# Mutating a nanobody against a bacterial MmcQ/YjbR protein

The target is a bacterial DNA-binding protein of the MmcQ/YjbR family, or possibly one domain of it.

Target sequence: MTLDGFRRMALGLPEVTEEAHMGHPDFRVRGKIFATLCAPSAEWGMVKLTPEQQDAFVDSAPAVFTPVKGGWGRGGATNVRLRAATARILRPALMTAWSNAAPRSLTAAAGPSTRRPSRSRNRQ

The site is mostly helical, covering target residues from E52 to S60 and from I89 to A110, with loop residues T50 and G111 to S113 alongside. The binder is a 125-residue nanobody.

Starting sequence: QVQLVESGGGSVQAGGSLRLSCAASGNVSSLLVMGWFRQGPGKEREGVASIILLISKAYYTDSVKGRFTISQDNAKNTIYLQMNSLKPEDTAMYFCAGIVGGNWKWSDPSSYDYWGRGTQVTVSS

Folding the sequences together gives this model.
């Protein structure tokens, strides 16, 4: 998986926006970060999971997923090794992280409206 | 909107087997987790087994490990619960449930967004 592949997949989820802070792209839904890229380097992404979700993804693909070091990792923040990631395993991880951040009304609507999520839309 | 419909319940002697099915319809692409809960007479609804659909990771409550198997058929938007070595204590209404988002725990009923009406399983001595 390339950086652009990860980026496009994250932006393909409903109402996702991309921001950057000090060279680290982050992906948000309704203002909440659910994924990042390029931390610590361009070889890595990160998805914000719960500890239970993290255990499932690490167990399913340990070459791809590892906990972030320290308290962030104990809280579920999970590194993604892009070189090892495929769309088959990365898409579920991004959807899960997105669903943790998105409001229930958005997740219950079976994802996107009639088109790709717009940055101009921030509804409940 | 997701609709969940269970089938395959019934009566069986202890030691017997049943297979439950749960068909999902509607906005099935929104489902992240599906699973089975059960409620016996005078008891709280408890988690039995659940599966993370896109990675096929299954969870089981301890009392059913080795006896029950959850599985999925992606083409039919259906999950199954194969119940072997059934005991009278397995007697309950079995409910299918689904999660579309949030910080979920597989065994917590409050994590689940959609519920079926249930199918009765009765295991006689």
């Amino acid at each position: 998986m390339t950086l652009d592949g990860f980026r496009r997949m994250a932006l393909g989820l409903p109402e996702v926006t991309e921001e950057a802070h000090m060279g680290h792209p982050d992906f948000r839904v309704r203002g909440k970060i659910f994924a990042t890229l390029c931390a610590p380097s361009a070889e890595w992404g990160m998805v914000k999971l719960t500890p239970e979700q993290q255990d499932a993804f690490v167990d399913s693909a340990p070459a791809v997923f590892t906990p972030v070091k320290g308290g962030w990792g104990r809280g579920g923040a999970t590194n993604v090794r892009l070189r090892a990631a495929t769309a088959r395993i990365l898409r579920p991880a991004l959807m899960t992280a997105w669903s943790n951040a998105a409001p229930r009304s958005l997740t219950a609507a079976a994802g996107p409206s009639t088109r790709r999520p717009s940055r101009s839309r921030n509804r409940q | 909107q997701v609709q969940l419909v269970e089938s395959g319940g019934g009566s069986v002697q202890a030691g017997g087997s049943l297979r439950l099915s749960c068909a999902a319809s509607g906005n099935v692409s929104s489902l992240l987790v599906m699973g089975w809960f059960r409620q016996g007479p005078g008891k709280e609804r408890e988690g039995v087994a659940s599966i993370i659909l896109l990675i096929s990771k299954a969870y089981y409550t301890d009392s059913v490990k080795g006896r029950f198997t959850i599985s999925q058929d992606n083409a039919k938007n259906t999950i199954y619960l194969q119940m072997n070595s059934l005991k009278p204590e397995d007697t309950a209404m079995y409910f299918c449930a689904g999660i579309v988002g949030g910080n979920w725990k597989w065994s917590d009923p409050s994590s689940y967004d959609y519920w079926g009406r249930g199918t009765q399983v009765t295991v006689s001595s």

Numbering is sequential along each chain and follows no antibody scheme. Every structure and effect described here comes from a computational model's assessment of the interface, and none is measured. Each mutant is made from the current lead and compared with it.

## W106I

Binder W106, in CDR3, rests against target E52 and hydrogen-bonds to it through its backbone. With isoleucine here, predicted binding is much stronger, and the mutant becomes the current lead. Both interactions persist, so the contacts do not explain the gain.

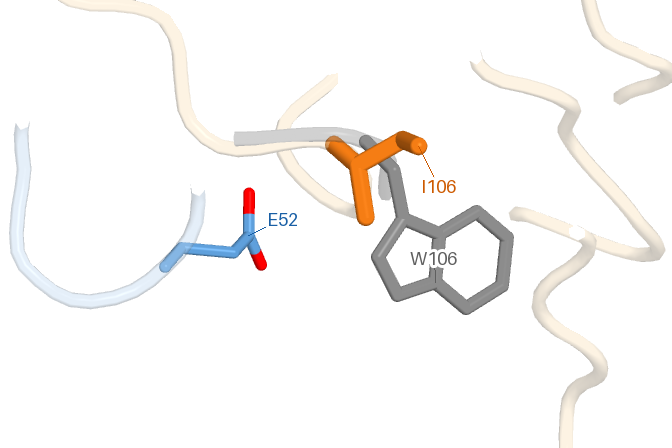
W106I beside target E52, with the old side chain gray, the new one orange and target residues blue. Only one of the repeated predictions is pictured each time, with dashes for its possible hydrogen bonds; the discussion ignores those that don't recur across predictions.

## I52S

In CDR2, binder I52 only grazes target A56. Serine is predicted to destabilize the complex. It makes no lasting target contact, though binder N27 gains a hydrogen bond to the target's A109 backbone. The isoleucine may help by supporting its own loop.

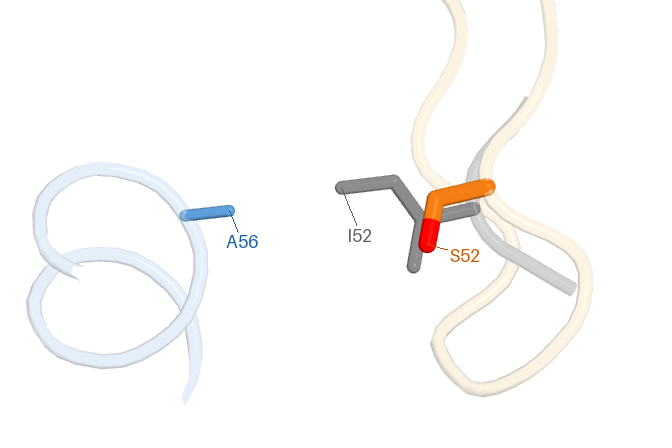
I52S with target A56.

## G102A

The backbone of binder G102, in CDR3, hydrogen-bonds to the backbone of target S99. Adding a methyl group makes predicted binding far weaker, and the model cannot place the nanobody reliably. So close an approach between main chains probably leaves no room for a side chain.

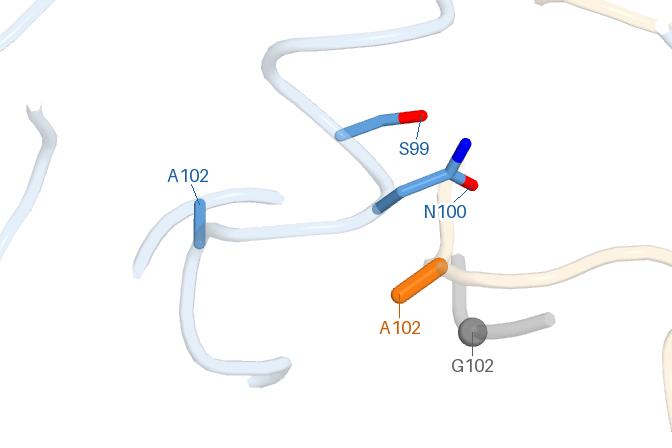
G102A near target S99 and N100.

## W104V

Binder W104, also in CDR3, lies against target Q53. Valine is predicted to destabilize the complex severely, leaving no dependable binding mode. A small branched residue presumably cannot cover the surface that the indole does.

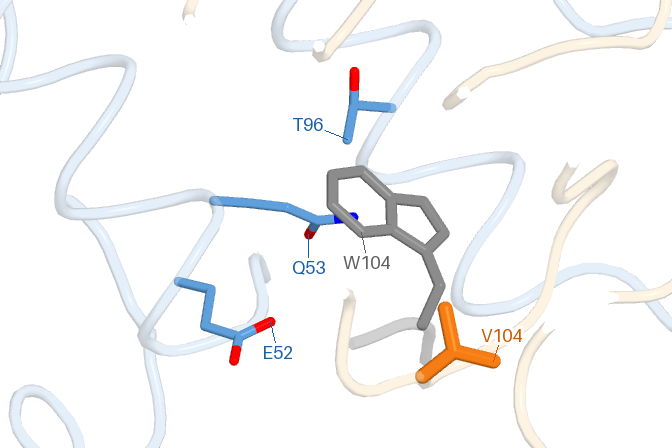
W104V with target E52, Q53 and T96.

## W104H

Histidine offers a smaller, more polar ring in place of the tryptophan that meets target Q53. Predicted binding is much weaker, and the placement is again uncertain. A ring with an NH group is apparently not enough.

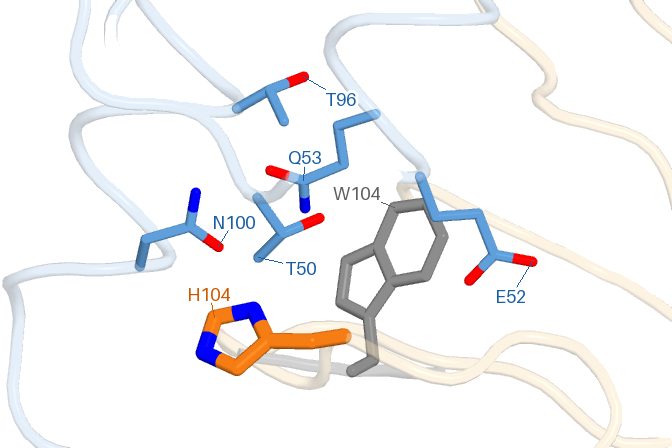
W104H among target T50, E52, Q53, T96 and N100.

## W104F

Phenylalanine puts a nonpolar ring where the same tryptophan touches target Q53. This too is predicted to destabilize the complex greatly. F104 still reaches Q53, and hydrogen bonds appear from binder N103 to target N100 and from binder N27 to target A109. Together, the substitutions suggest that the full size and shape of the indole matter.

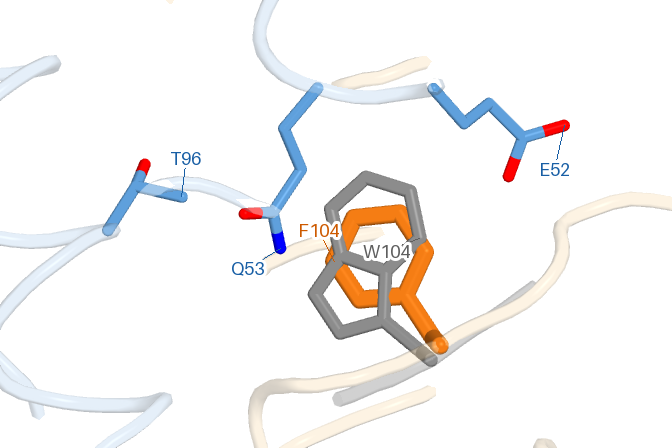
W104F with target E52, Q53 and T96.

## G101P

Binder G101, in CDR3, brushes target S99, R104 and T107. With proline, predicted binding is far weaker and no trustworthy arrangement emerges. The loop may need a backbone conformation or a tight clearance that only glycine allows.

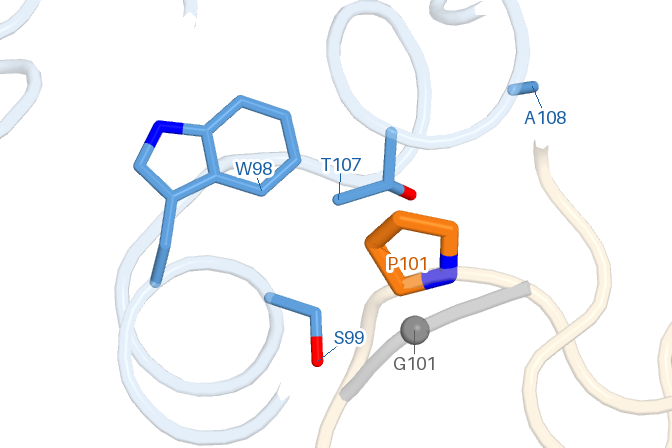
G101P laid onto the earlier design's pose, with target W98, S99, T107 and A108.

## N27L

In the current lead, CDR1 residue N27 hydrogen-bonds to the backbone of target A110. Leucine leaves predicted binding essentially unchanged, so asparagine stays. L27 leans on target A109 instead, and this nonpolar contact may roughly offset the lost bond.

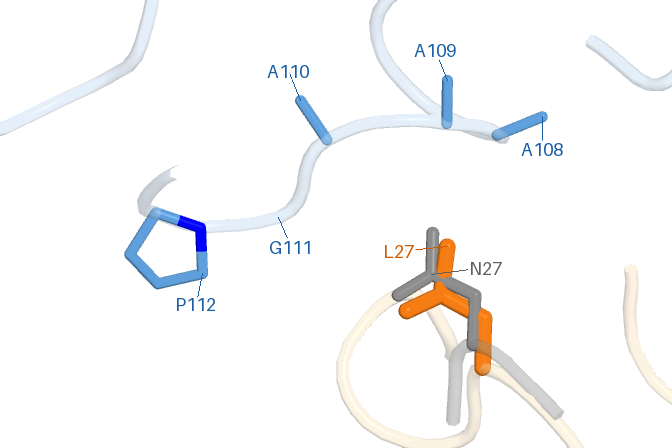
N27L beside target A108 to P112.

## D113Q

Binder D113, in CDR3, forms a salt bridge with target R104. The neutral glutamine is predicted to destabilize the complex sharply. Q113 hardly reaches the arginine, which suggests that a polar group is no substitute for the charge pair.

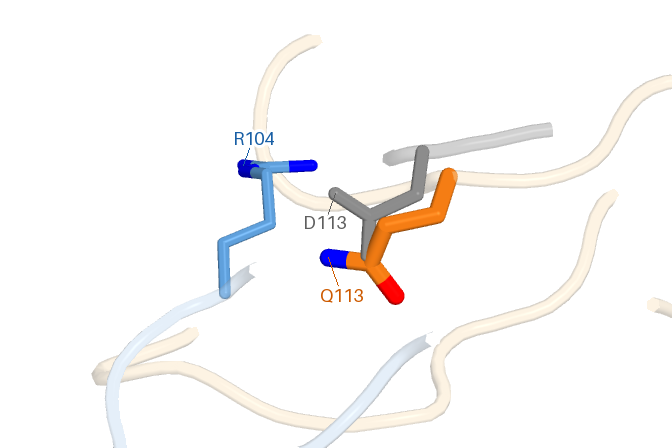
D113Q with target R104.

## L54V

CDR2 residue L54 sits on a hydrophobic patch formed by target P92 and M95. Shortening it to valine gives much weaker predicted binding, and the model finds no convincing placement. Leucine's reach and shape probably suit this patch better.

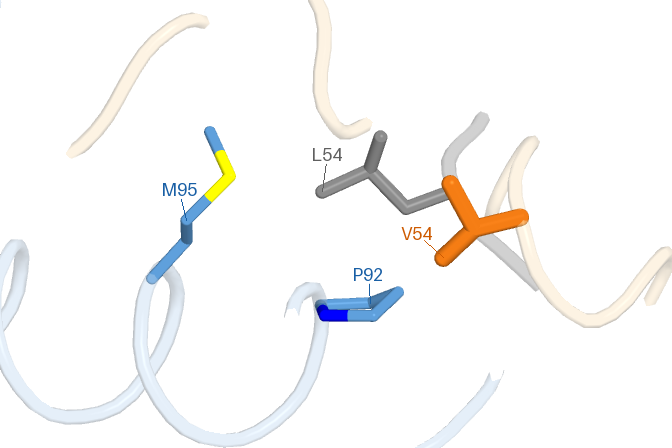
L54V with target P92 and M95.

## K57Y

Binder K57, in CDR2, makes a salt bridge to target D59. With tyrosine, predicted binding is stronger, and this mutant takes over as the current lead. Y57 lies against target A56 and D59 and hydrogen-bonds to D59, while binder Y59 now meets target E52. The ring likely adds buried surface while still giving the aspartate a polar partner.

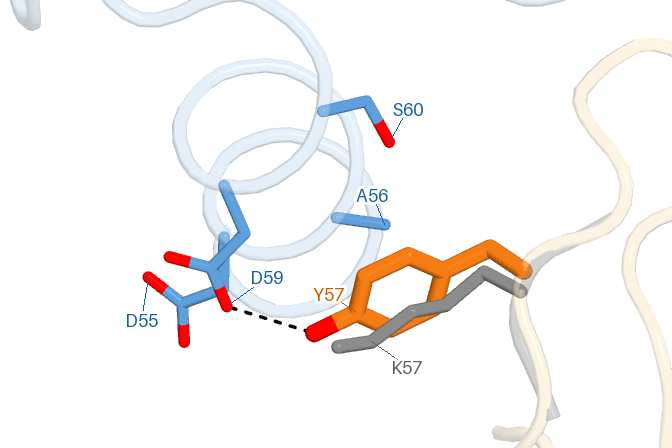
K57Y with target D55, A56, D59 and S60.

## L54Y

Here tyrosine replaces the binder leucine that covers target P92 and M95. The mutation is predicted to destabilize the complex. Y54 trades that patch for a backbone hydrogen bond to target R88. Binder L32, I52 and K105 gain contacts, but the Y57 hydrogen bond goes, as do the contacts of binder I55 with target A56 and binder Y59 with target E52. The bulkier ring seems to unsettle the fit of CDR2.

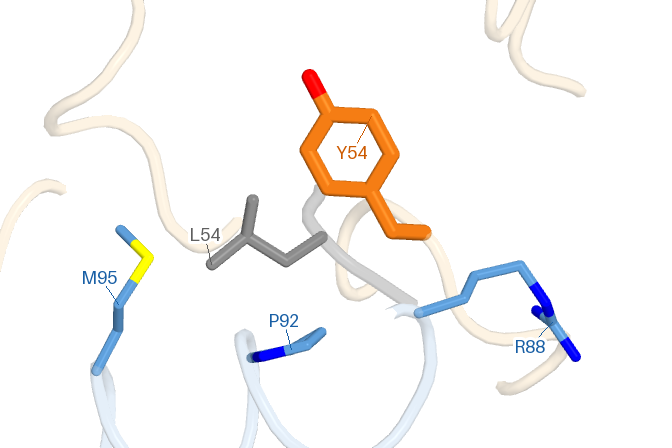
L54Y with target R88, P92 and M95.

## D113G

Glycine removes the binder side chain that touches and pairs with target R104. Predicted binding is far weaker. G113 holds no stable contact, and the nanobody shifts, gaining contacts elsewhere but losing those of binder L54, I55 and Y57 with target M95, A56 and D59, respectively. The salt bridge probably helps fix the overall orientation.

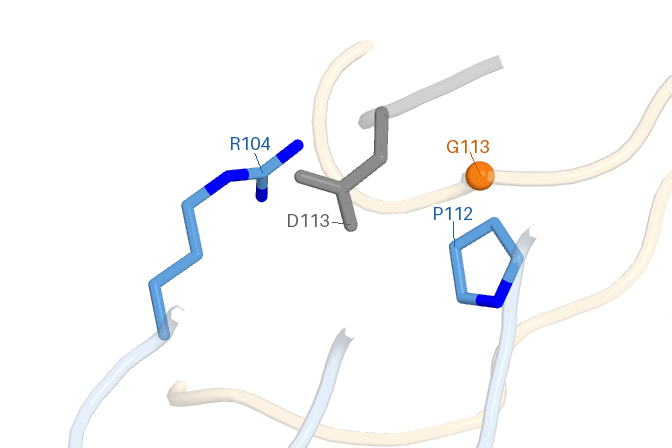
D113G with target R104 and P112.

## I106L

Binder I106 contacts target E52 and hydrogen-bonds to it through the main chain. Its isomer leucine is predicted to destabilize the complex strongly. L106 keeps both interactions, although binder Y59 loses touch with E52. Side-chain shape may influence that neighbour, but the contacts hardly account for so large an effect.

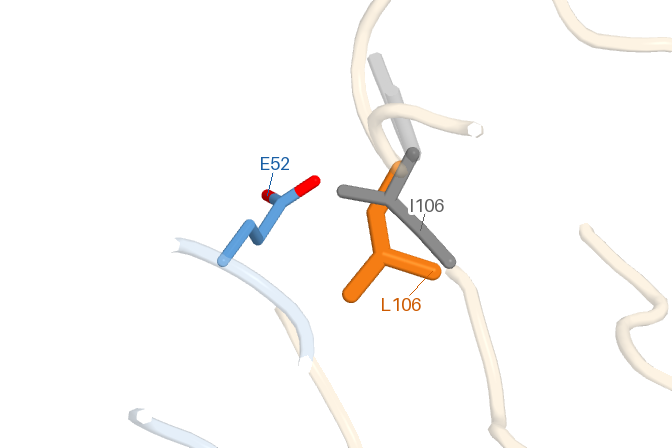
I106L beside target E52.

## L32F

Binder L32, in CDR1, makes only glancing contact with target S99 in the current lead. Phenylalanine is predicted to stabilize the complex and is carried forward. F32 nestles against target M95, S99 and P112, and binder S30 gains contact with target A108. The ring plausibly fills space that leucine leaves open.

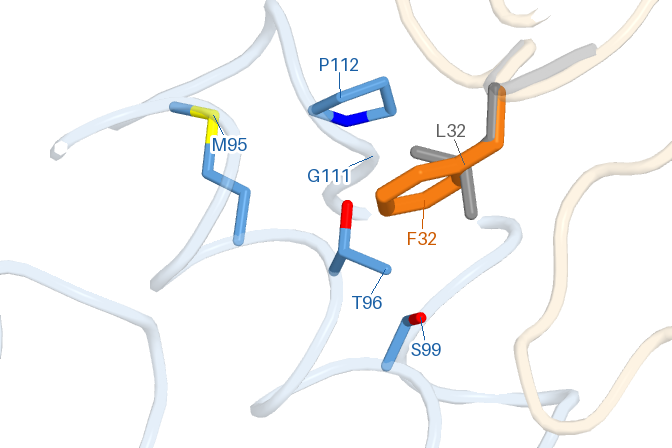
L32F with target M95, T96, S99, G111 and P112.

## G101V

Valine goes in at the CDR3 glycine that skims target S99, R104 and T107. Predicted binding is much weaker. V101 presses on R104 and the nanobody moves, costing binder N27 and S30 their contacts with target A108, and binder V100 its backbone hydrogen bond to target T107. As with proline, the loop seems unable to accommodate the added bulk.

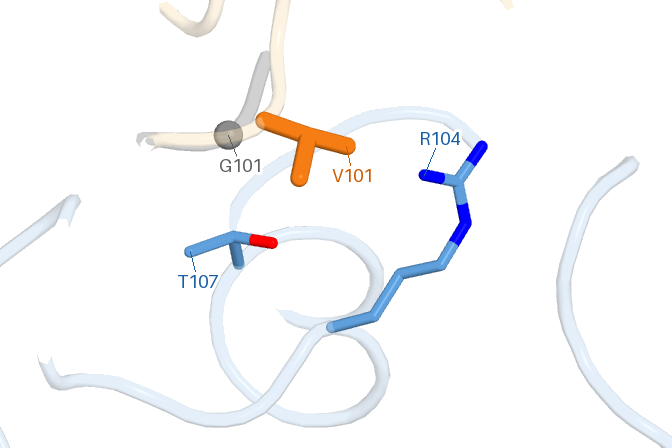
G101V with target R104 and T107.

## I106H

Histidine replaces the binder isoleucine that lies against, and backbone-bonds to, target E52. Predicted binding stays about level, and the lead keeps I106. H106 preserves both interactions, as does every residue tried here. Neither these contacts nor a simple rule of size or polarity explains why isoleucine and histidine fare better than leucine or tryptophan.

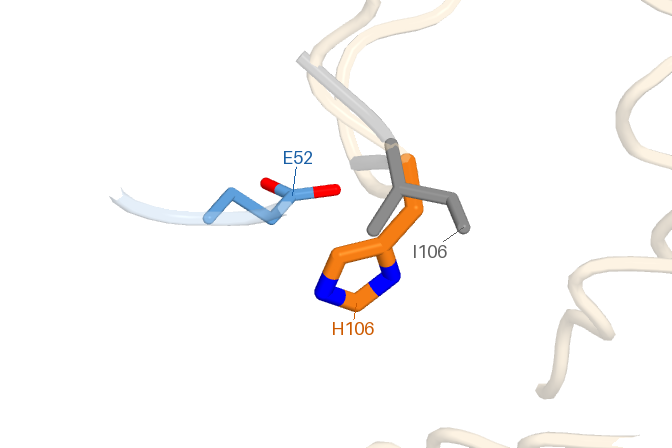
I106H beside target E52.

## G102M

Methionine puts a long, flexible side chain on the binder glycine whose backbone pairs with target S99. It is predicted to destabilize the complex severely, and the docking becomes unreliable. This echoes alanine and supports the inference that there is no room here.

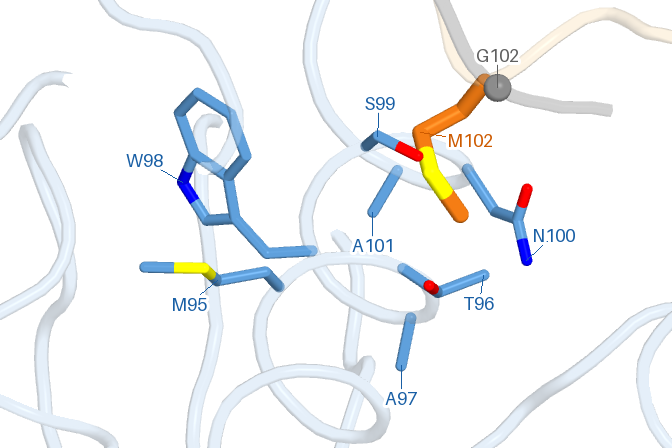
G102M laid onto the earlier design's pose, with target M95 to A101.

## The final design

The best design is L32F/K57Y/W106I. Its predicted binding is far stronger than that of the starting nanobody, and its interface is modelled with confidence.

Final sequence: QVQLVESGGGSVQAGGSLRLSCAASGNVSSLFVMGWFRQGPGKEREGVASIILLISYAYYTDSVKGRFTISQDNAKNTIYLQMNSLKPEDTAMYFCAGIVGGNWKISDPSSYDYWGRGTQVTVSS

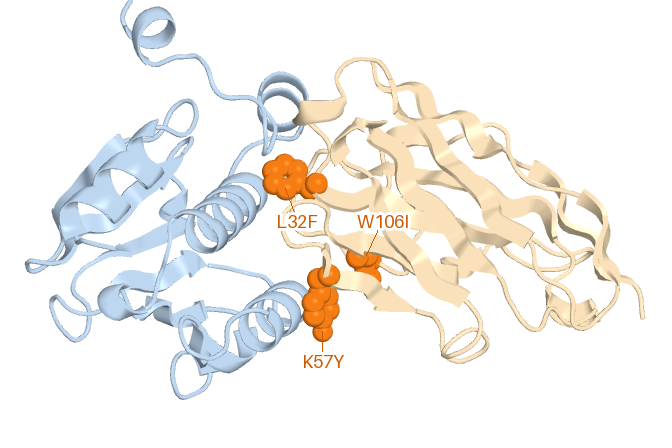
The whole final complex, with the target pale blue, the binder pale orange and the side chains that differ from the start as orange spheres.

## What this target wants from a binder

The predictions favor a CDR3 that lies close against the target, with glycines at binder positions 101 and 102 and a backbone hydrogen bond from G102 to target S99. They also favor tryptophan at binder 104, against target Q53 and T96, and aspartate at binder 113, paired with target R104. At binder 106, beside target E52, isoleucine and histidine do about equally well.

In the other loops, the predictions favor well-fitted hydrophobic and aromatic side chains. Binder L54 covers target P92 and M95, F32 fills in by target M95, S99 and P112, and Y57 both covers and hydrogen-bonds to target D59. Binder I55 contacts target A56, F57 and P92, though it is never varied. Binder 27 accepts asparagine or leucine.

The changes to avoid, on these predictions, are side chains on either glycine, a smaller residue at binder 104, loss of the charge at 113, valine or tyrosine at 54, serine at 52, and leucine or tryptophan at 106.